The binder, an antibody Fv, covers a patch of loops and helices on nucleoside diphosphate kinase, where charged and polar side chains lie beside a few hydrophobic ones. All structures and binding outcomes here come from computation, not measurement.

Target: MSFETTLVLIKPDAIQRNLSGKIINRIENTGLKIVGLKMIKIDKKLAKKHYQEHQEKPFFENLVDFISSSPVLAIAISGPNSIQKIRTLMGQTNPLDSPPGTIRGDYGIDLERNLIHGSANDSDALRELELFFDKKEIQNFKKSIDEWTGWTTEA

Starting binder: VH: EVQLVESGPALVKPTQTLTLTCSFSGFSLDTDYIALSWIRQPPGKALEWLALILYYKKKDYITYSSSLKTRLTISKDTSKSQVVLTMTNMDPVDTATYYCARSDENPTDDDDGLELWGRGTLVTVSS VL: QPVLTQPPSASGTPGQRVTISCSGSSSNIEKGAVSWYQQVPGTAPKLLIYGSSNRQSGVPDRFSGSKSATSASLAISGLQSEDEADYYCAASDNKGGSYDVFGGGTKLTVL

Here is the predicted structure of the unmutated complex.
């Protein structure tokens, strides 16, 4: 069982539509553990670092403008297979193609206003967590339900 | 129903200009983030990306392989459902199967694989 | 110099698990997603894996992809004779202006 930590951003559209509480509830219902959470305003420098792989793409400036247009919630989520579990919960990139029961299928508007970011893989998760969190902002703690949610091995 | 088909000459002489057409059906290239690439594969060798045309916010954006950019031109004719690649000054080393392929370049979830390929067209460069 | 390095060949017997590696750099695999393509001789390549670990529609779940640091891996479990093909990894690389760079390919033989 692979214990890993992923980054989630509750994006400006979700914040502005008052969906952050619903999204956090969906994440907790997976049995994954929230180990860091803060509201931040992403400035242009941080946004450009986050999206650096797209810096030569024609849509780059629109990405930067969108993510920096409102405060967001940055969330560090830990648990077995957390990266893939979060991406499955999000749904597909286009909300119109996302099944009911996913965040995007239930609440998403379109390709650009799709509510949530989750790290794509292990390498991206490490890089993105370092961009958004200091080490001391990530908590290591036990929950009463850990034996029921796959935390039964020594972590 | 959704298809890409490459067409062009099977034989080209050295120094001539190659013109290849990718005909597409069942979808539109005037959809944000949708791109069409040209890729070639010399016999028994690896795939090599050549060029891409991407639609975003009512504009087309073109990128060429840096090593070949002086020899390549890509254009799109939406009314004919075609993309055309032109490659100048052909040489025997350019003998390859040429493919067109479609991708979705949407950056949100890294869904940028070449999901749809044509069957390819072999172009031999020989005197 | 190839930007993405794959072993030129791999082999296994039916039912075995085989892995095919793809080695890149901080300018490609580390920063972006990896895709994998299968090419049966005489046919066009077919997308197997996108986003480093997502299976394309219609691809059996015995195919899986993973990525760590500057390397990626394609794993095939329960190897079958129809899996005999060439396999290519690809990733975006901003150096030199290329959108995608391909690995050199791996010929998989099913014994």
């Amino acid at each position: 069982m692979s214990f890993e930590t992923t980054l989630v951003l509750i994006k400006p559209d979700a914040i502005q539509r008052n969906l952050s509480g619903k999204i956090i509830n969906r994440i907790e219902n997976t049995g994954l553990k929230i180990v860091g959470l803060k509201m931040i305003k992403i400035d242009k420098k941080l946004a450009k670092k986050h999206y650096q792989e797209h810096q030569e793409k024609p849509f780059f400036e629109n990405l930067v403008d969108f993510i920096s247009s409102s405060p967001v919630l940055a969330i560090a989520i830990s648990g077995p297979n957390s990266i893939q579990k979060i991406r499955t919960l999000m749904g597909q990139t286009n909300p119109l193609d996302s099944p009911p029961g996913t965040i995007r299928g239930d609440y998403g508007i379109d390709l650009e206003r799709n509510l949530i970011h989750g790290s794509a893989n292990d390498s991206d998760a490490l890089r993105e967590l370092e961009l958004f969190f200091d080490k001391k902002e990530i908590q290591n703690f036990k929950k009463s339900i850990d034996e029921w949610t796959g935390w039964t091995t020594e972590a | 129903e959704v298809q890409l088909v490459e067409s062009g000459p099977a034989l080209v002489k050295p120094t001539q200009t190659l013109t290849l057409t990718c005909s597409f059906s069942g979808f539109s290239l005037d959809t944000d983030y949708i791109a069409l690439s040209w890729i070639r594969q010399p016999p028994g060798k690896a795939l090599e990306w050549l060029a891409l045309i991407l639609y975003y916010k009512k504009k087309d954006y073109i990128t060429y392989s840096s090593s070949l950019k002086t020899r390549l031109t890509i254009s799109k004719d939406t009314s004919k459902s075609q993309v055309v690649l032109t490659m100048t000054n052909m040489d025997p080393v350019d003998t390859a199967t040429y493919y067109c392929a479609r991708s979705d370049e949407n950056p949100t979830d890294d869904d940028d694989g070449l999901e749809l390929w044509g069957r390819g067209t072999l172009v031999t460069v020989s005197s | 110099q190839p930007v993405l390095t794959q072993p030129p060949s791999a082999s296994g017997t039916p039912g075995q698990r085989v892995t095919i590696s793809c080695s890149g750099s901080s300018s490609n695999i580390e920063k972006g997603a990896v895709s994998w393509y299968q090419q049966v001789p005489g046919t066009a390549p077919k997308l197997l894996i996108y986003g480093s670990s997502n299976r394309q529609s219609g691809v059996p779940d015995r195919f899986s992809g993973s990525k760590s640091a500057t390397s990626a891996s394609l794993a095939i479990s329960g190897l079958q004779s129809e899996d005999e093909a060439d396999y290519y990894c690809a990733a975006s690389d901003n150096k030199g202006g290329s959108y995608d760079v391909f690995g050199g390919g791996t010929k998989l033989t099913v014994l």

Numbering is sequential along each chain, not by an antibody scheme. Binder residues are marked heavy or light; all others are the target's. Each design is made from, and compared with, the best design so far.

## Design 1

Heavy Pro107 rests against His54, Phe59 and Leu63. Heavy Asp109 forms a salt bridge with Arg104 and hydrogen bonds with Thr93 and, through backbone, Arg87. Heavy Asp110 sits near the like-charged Glu53 and Asp124, and light Glu30 grazes Ser123. Is heavy P107L + heavy D109T + heavy D110M + light E30S expected to increase affinity?

Prediction: No; a large decrease is expected. No reliable bound structure emerges. Disturbing both hydrophobic packing and a salt bridge in CDR-H3 may be responsible.

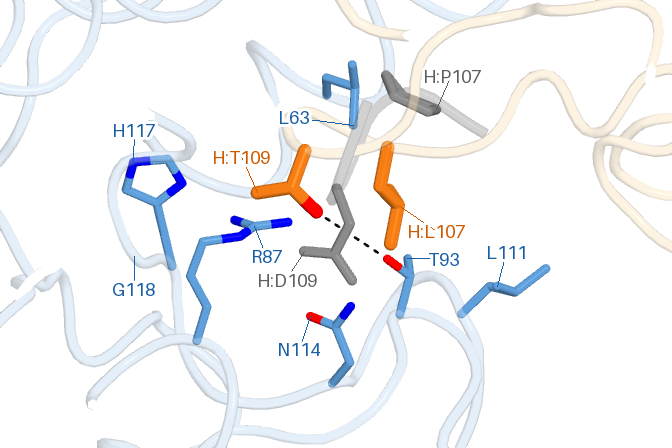
Heavy D109T and P107L near target Leu63, Arg87 and Thr93, with old side chains gray, new ones orange and target residues blue. Only one of the repeated predictions is pictured each time, with dashes for its possible hydrogen bonds; only those that persist from model to model count as bonds in the text.

## Design 2

Heavy Asp111 hydrogen-bonds to Thr93, and light Lys31 brushes Gln52 and Glu53. Does heavy D111E + light K31I damage binding?

Prediction: It doesn't; binding improves, and both edits are kept. The new residues keep the same partners, while light Ala33 gains a backbone hydrogen bond to Glu53, hinting that CDR-L1 settles more closely. Neither edit can be credited alone.

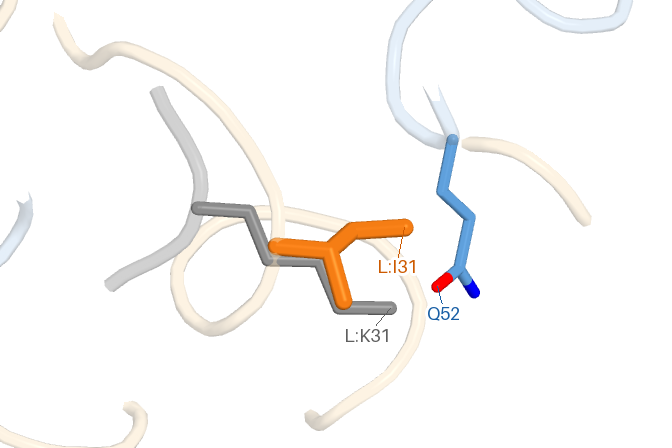
Light K31I beside target Gln52.

## Design 3

Heavy Asp32 lies near the like-charged Glu112, and heavy Glu105 pairs with target Lys57. Heavy Thr108 skims Lys11, Thr93, Asn114 and His117; light Gly32 skims Glu53. Is heavy D32Y + heavy E105D + heavy T108W + light G32D affinity-enhancing, affinity-reducing or neutral?

Prediction: Strongly affinity-reducing. The tryptophan reaches Lys11, Tyr51, Leu63, Phe66 and Glu112, but the shorter heavy Asp105 loses its salt bridge, as does heavy Lys57 with Glu112. Added bulk apparently cannot make up for these losses.

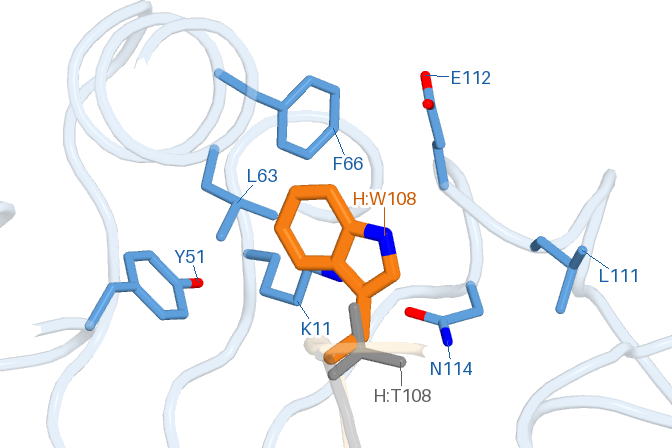
Heavy T108W among target Lys11, Tyr51, Leu63 and Phe66.

## Design 4

Heavy Tyr61 leans on Pro58, heavy Pro107 lies against Phe59 and its neighbours, heavy Asp109 pairs with Arg104, and light Gly32 grazes Glu53. Does heavy Y61R + heavy P107D + heavy D109N + light G32A weaken or strengthen the binder's grip?

Prediction: It weakens it greatly. The complex cannot be modelled with confidence. Placing charge against hydrophobic residues while removing the charge that suits Arg104 is a plausible cause.

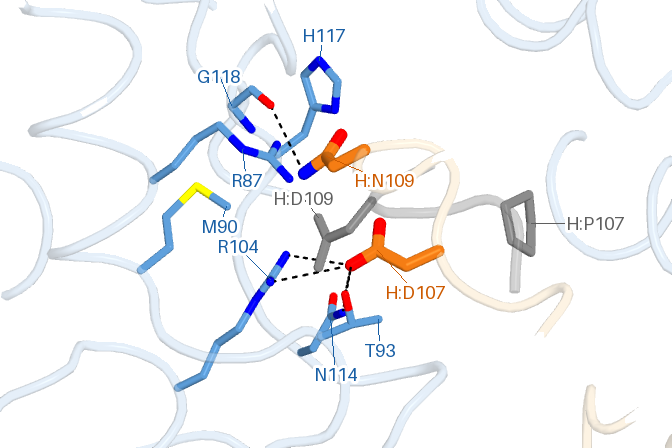
Heavy D109N and P107D with target Arg87, Thr93 and Arg104.

## Design 5

Light Asn94, in CDR-L3, makes only glancing contact with Gln52, Glu53, Gln55 and Glu56. Is light N94I an upgrade for binding?

Prediction: Yes, it's an upgrade, and it is carried forward. Isoleucine packs against Glu53 and Gln55. Even polar side chains have hydrocarbon stems, which probably give this branched hydrophobic residue a surface to rest on.

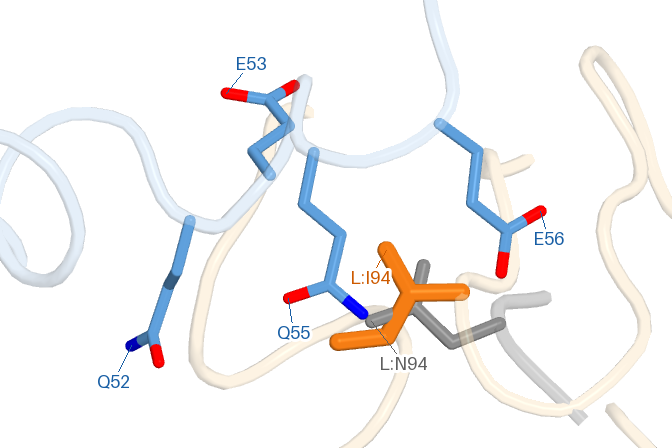
Light N94I beside target Glu53 and Gln55.

## Design 6

Heavy Glu115 has no lasting target contact, and light Ala33 makes a backbone hydrogen bond to Glu53. What does heavy E115D + light A33S do to affinity?

Prediction: Nothing meaningful; affinity holds steady, and the edits are not kept. The backbone bond survives, presumably because it needs no particular side chain. New light-chain contacts with Asn121 and Ser123 bring no net gain.

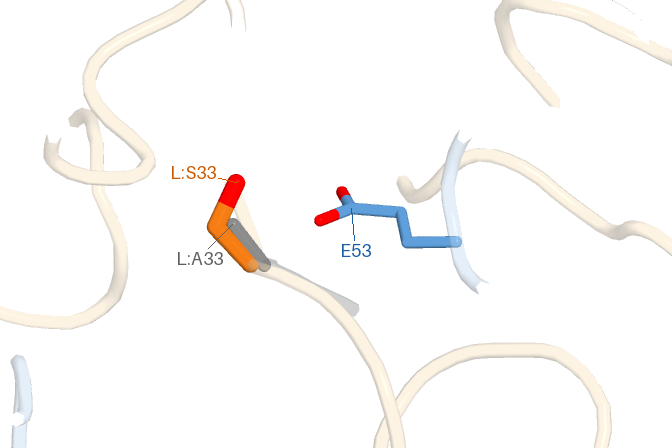
Light A33S beside target Glu53.

## Design 7

Heavy Tyr33 contacts Phe59 and Leu111, heavy Tyr56 covers Pro58 and Phe59, and both hydrogen-bond to Glu112, the latter also to Asn62. Heavy Thr108 brushes Thr93, Leu111 and Asn114; light Ser92 brushes Glu53. Is heavy Y33E + heavy Y56L + heavy T108D + light S92K expected to increase affinity?

Prediction: No; a large decrease is expected. The binder finds no dependable placement. Stripping aromatic rings from around Phe59 and putting an acid near Glu112 probably both hurt.

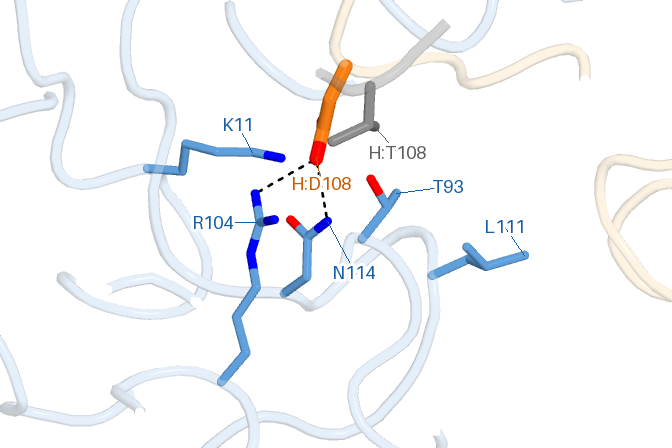
Heavy T108D with target Thr93, Leu111 and Asn114.

## Design 8

Heavy Leu54 sits against Pro58 and Phe59, and light Ile94 against Glu53 and Gln55. Does heavy L54K + light I94Y damage binding?

Prediction: It does; binding suffers badly. The bound arrangement becomes uncertain. Lysine may bury a charge on the hydrophobic patch, or tyrosine may be too large for the isoleucine's place.

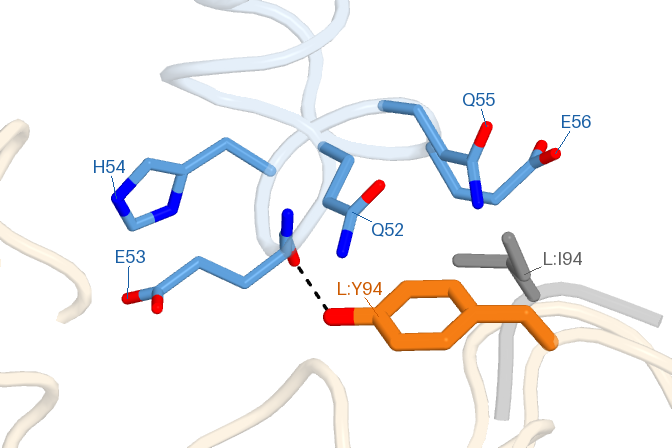
Light I94Y along target Gln52 to Glu56.

## Design 9

Heavy Tyr33, in CDR-H1, packs against Phe59 and Leu111 and hydrogen-bonds to Glu112. Is heavy Y33N affinity-enhancing, affinity-reducing or neutral?

Prediction: Strongly affinity-reducing. Asparagine hardly reaches Phe59 or Leu111 and loses the hydrogen bond, while heavy Pro107 trades His54 for Leu111. This lone edit suggests that the position needs tyrosine's reach and broad ring.

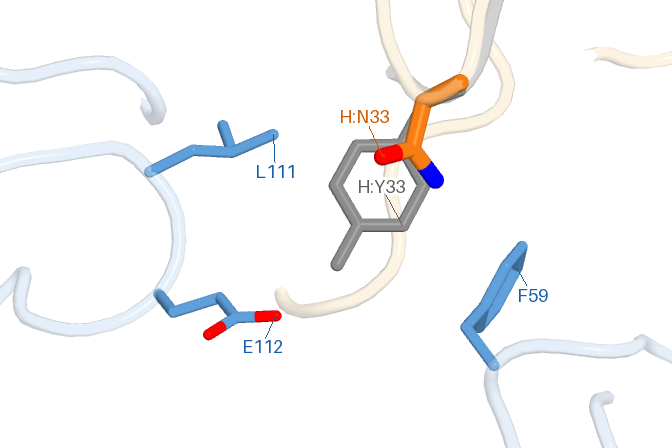
Heavy Y33N with target Phe59, Leu111 and Glu112.

## Design 10

Heavy Asp109 ties CDR-H3 to Arg87, Thr93 and Arg104. Does heavy D109P weaken or strengthen the grip?

Prediction: It weakens it. Proline, with neither a carboxylate nor a backbone NH, gives up those bonds and rests on Ala120. Heavy Asp110 now pairs with Arg87, away from Glu53 and Asp124, which may cushion the loss.

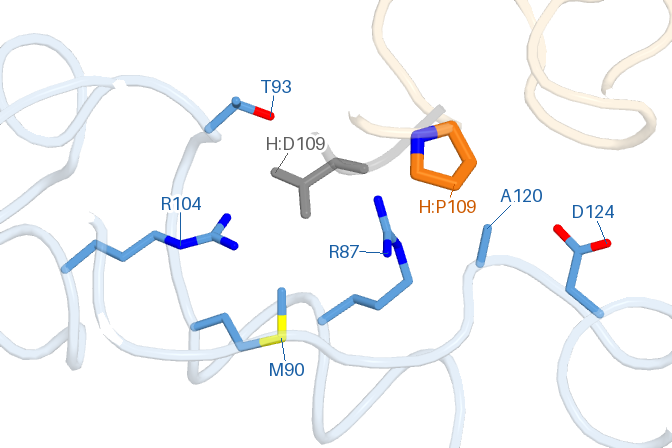
Heavy D109P with target Arg87, Thr93, Arg104 and Ala120.

## Design 11

Heavy Tyr56 covers Pro58 and Phe59 and hydrogen-bonds to Asn62 and Glu112. Light Tyr99 lies against target Lys57. Is heavy Y56F + light Y99K an upgrade?

Prediction: No, it's a downgrade. Phenylalanine packs against Phe59 and Asn62 but, lacking a hydroxyl, makes no hydrogen bonds. Light Lys99 loses contact, perhaps repelled by the target's lysine. Either change could explain the decline.

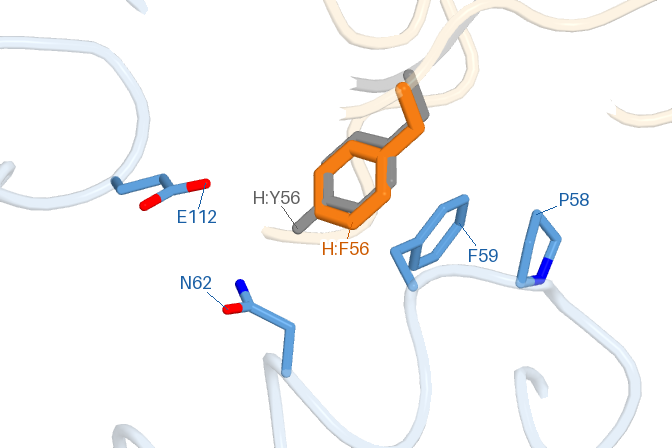
Heavy Y56F with target Pro58, Phe59, Asn62 and Glu112.

## Design 12

Heavy Ser103 and heavy Asp104 have no stable target contacts. Heavy Asn106 grazes Thr93 and Leu111, and light Gly32 grazes Glu53. What does heavy S103R + heavy D104F + heavy N106R + light G32A do to affinity?

Prediction: It raises it, and all these edits are kept. Heavy Arg106 packs against Thr93, light Ala32 against Glu53, and heavy Glu105 against target Lys57 and Phe59. Heavy Thr108 hydrogen-bonds to Asn114, while heavy Phe104 makes no steady contact. Closer packing seems to outweigh heavy Arg103's nearness to target Lys57 and the hydrogen bonds lost by heavy Glu111 and light Ala33.

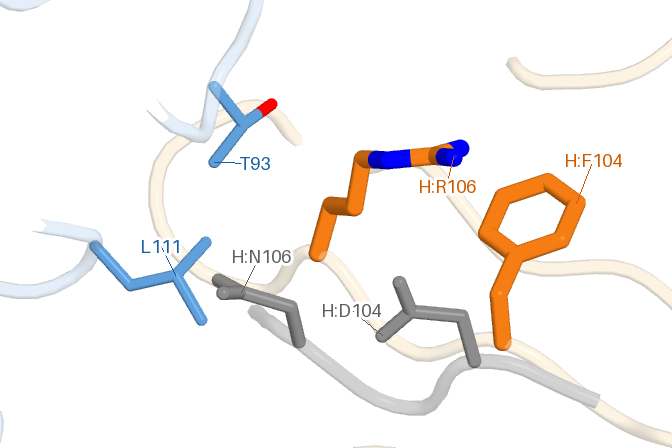
Heavy N106R and D104F with target Thr93 and Leu111.

## Design 13

Light Ile31 now packs against Gln52 and Glu53, and light Ser92 just reaches target Lys57. Is light I31H + light S92W expected to increase affinity?

Prediction: No; a large decrease is expected. Tryptophan meets target Lys57, but heavy Glu105 stops packing there. Histidine only skims the surface, and light Ile94 slips off Glu53. The larger rings may crowd out existing contacts.

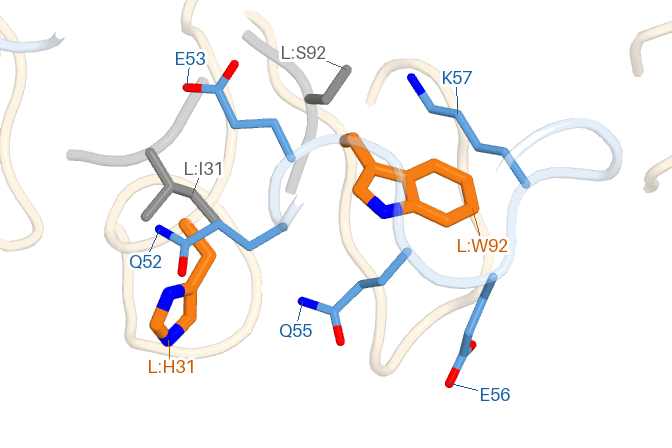
Light I31H and S92W along target Gln52 to Lys57.

## Design 14

Heavy Leu54 touches Pro58 and Phe59, and heavy Glu105 pairs with target Lys57. Heavy Asp110 faces the acidic Glu53, Asp124 and Glu128; light Ser52 brushes Asn121. Does heavy L54V + heavy E105T + heavy D110H + light S52Y damage binding?

Prediction: It does; binding suffers badly. Histidine hydrogen-bonds to Glu53 and Asp124, but the binder shifts, valine loses Phe59, and threonine replaces the salt bridge with a hydrogen bond. Those losses probably outweigh any relief from repulsion.

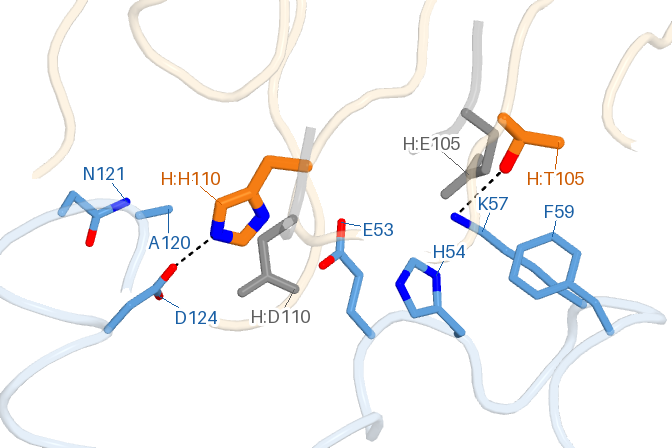
Heavy D110H and E105T with target Glu53, Lys57 and Asp124.

## Design 15

Heavy Leu54 and heavy Tyr56 cover Pro58 and Phe59, the tyrosine also bonding to Asn62. Light Asn54 grazes Gln84, and light Tyr99 rests on target Lys57. Is heavy L54F + heavy Y56N + light N54L + light Y99L affinity-enhancing, affinity-reducing or neutral?

Prediction: Strongly affinity-reducing. No trustworthy complex results. Enlarging one CDR-H2 side chain while shrinking its neighbour may spoil the fit around Pro58 and Phe59.

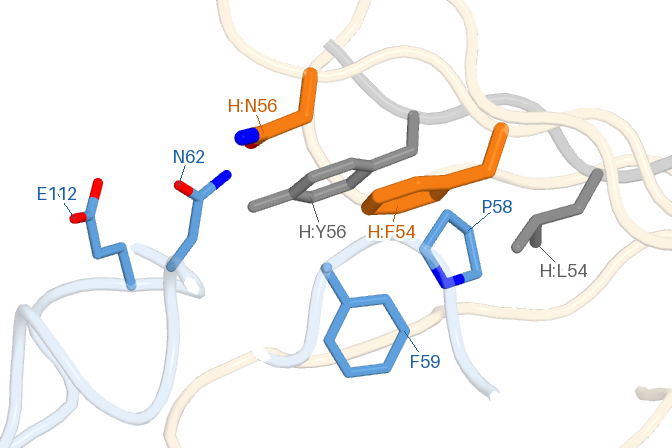
Heavy Y56N and L54F with target Pro58, Phe59 and Asn62.

## Design 16

Heavy Tyr61 contacts Pro58, and heavy Pro107 contacts His54, Phe59 and Leu63. Light Glu30 skims Asp124 and Arg127; light Ser53 skims Ala120. Does heavy Y61R + heavy P107S + light E30M + light S53D weaken or strengthen the grip?

Prediction: It weakens it greatly. Arginine retains Pro58, but heavy Ser107 keeps only Phe59, and light Asp53 approaches the like-charged Asp122. Heavy Asp109 and heavy Glu111 lose their bonds to Arg87, suggesting that proline helps shape CDR-H3.

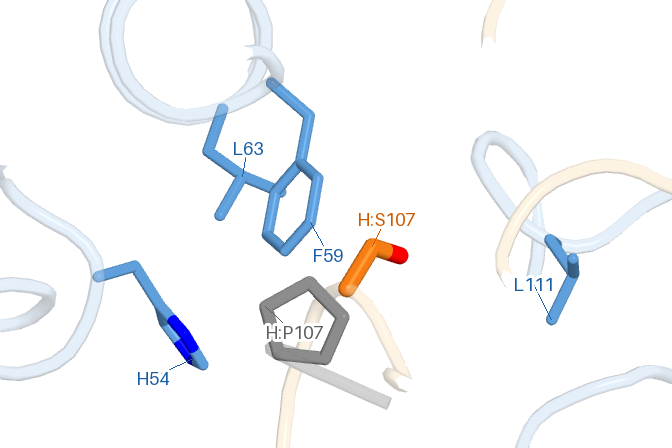
Heavy P107S with target His54, Phe59 and Leu63.

## Design 17

Heavy Lys57 pairs with Glu112, heavy Tyr61 leans on Pro58, heavy Asp110 sits among target acids, and light Ala32 packs against Glu53. Is heavy K57I + heavy Y61W + heavy D110A + light A32P an upgrade?

Prediction: No, it's a large downgrade. Tryptophan keeps Pro58 and alanine removes the like charge, but the Glu112 salt bridge disappears and CDR-L1 loosens from Gln52 and Glu53. A new pairing of heavy Asp112 with target Lys57 apparently cannot compensate.

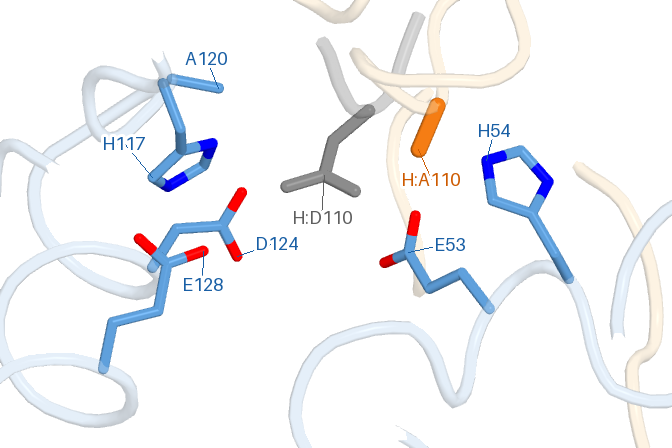
Heavy D110A with target Glu53, Asp124 and Glu128.

## What the target wants

Design 12 is the best overall, with a confidently modelled interface and far better predicted binding than the start. It carries heavy S103R + D104F + N106R + D111E and light K31I + G32A + N94I.

Final binder: VH: EVQLVESGPALVKPTQTLTLTCSFSGFSLDTDYIALSWIRQPPGKALEWLALILYYKKKDYITYSSSLKTRLTISKDTSKSQVVLTMTNMDPVDTATYYCARRFERPTDDEDGLELWGRGTLVTVSS VL: QPVLTQPPSASGTPGQRVTISCSGSSSNIEIAAVSWYQQVPGTAPKLLIYGSSNRQSGVPDRFSGSKSATSASLAISGLQSEDEADYYCAASDIKGGSYDVFGGGTKLTVL

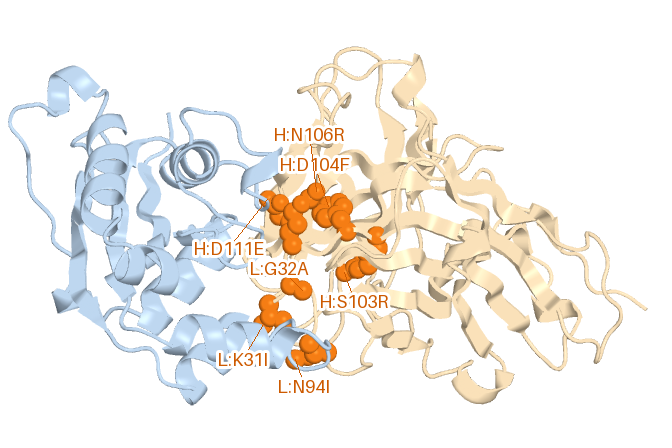
The final complex, target pale blue and binder pale orange, with side chains that differ from the start as orange spheres.

The predictions favor covering Pro58 and Phe59 with aromatic and hydrophobic side chains: heavy Tyr33, Leu54, Tyr56, Tyr61 and Pro107. They also favor complementary charges, with heavy Asp109 against Arg104, heavy Glu111 against Arg87, heavy Glu105 against target Lys57, and heavy Lys57 against Glu112. Along Gln52 to Gln55, they favor modest aliphatic residues: light Ile31, Ala32 and Ile94. Single edits support heavy Tyr33, heavy Asp109 and light Ile94; the rest is inferred from contacts and combined edits.

The predictions argue against small polar or charged replacements around Phe59, broken salt bridges, and bulky rings at light positions 31, 92 and 94. Heavy Asp110 remains among like charges, but every replacement came with other edits in a design that fared worse, so its ideal side chain is unresolved.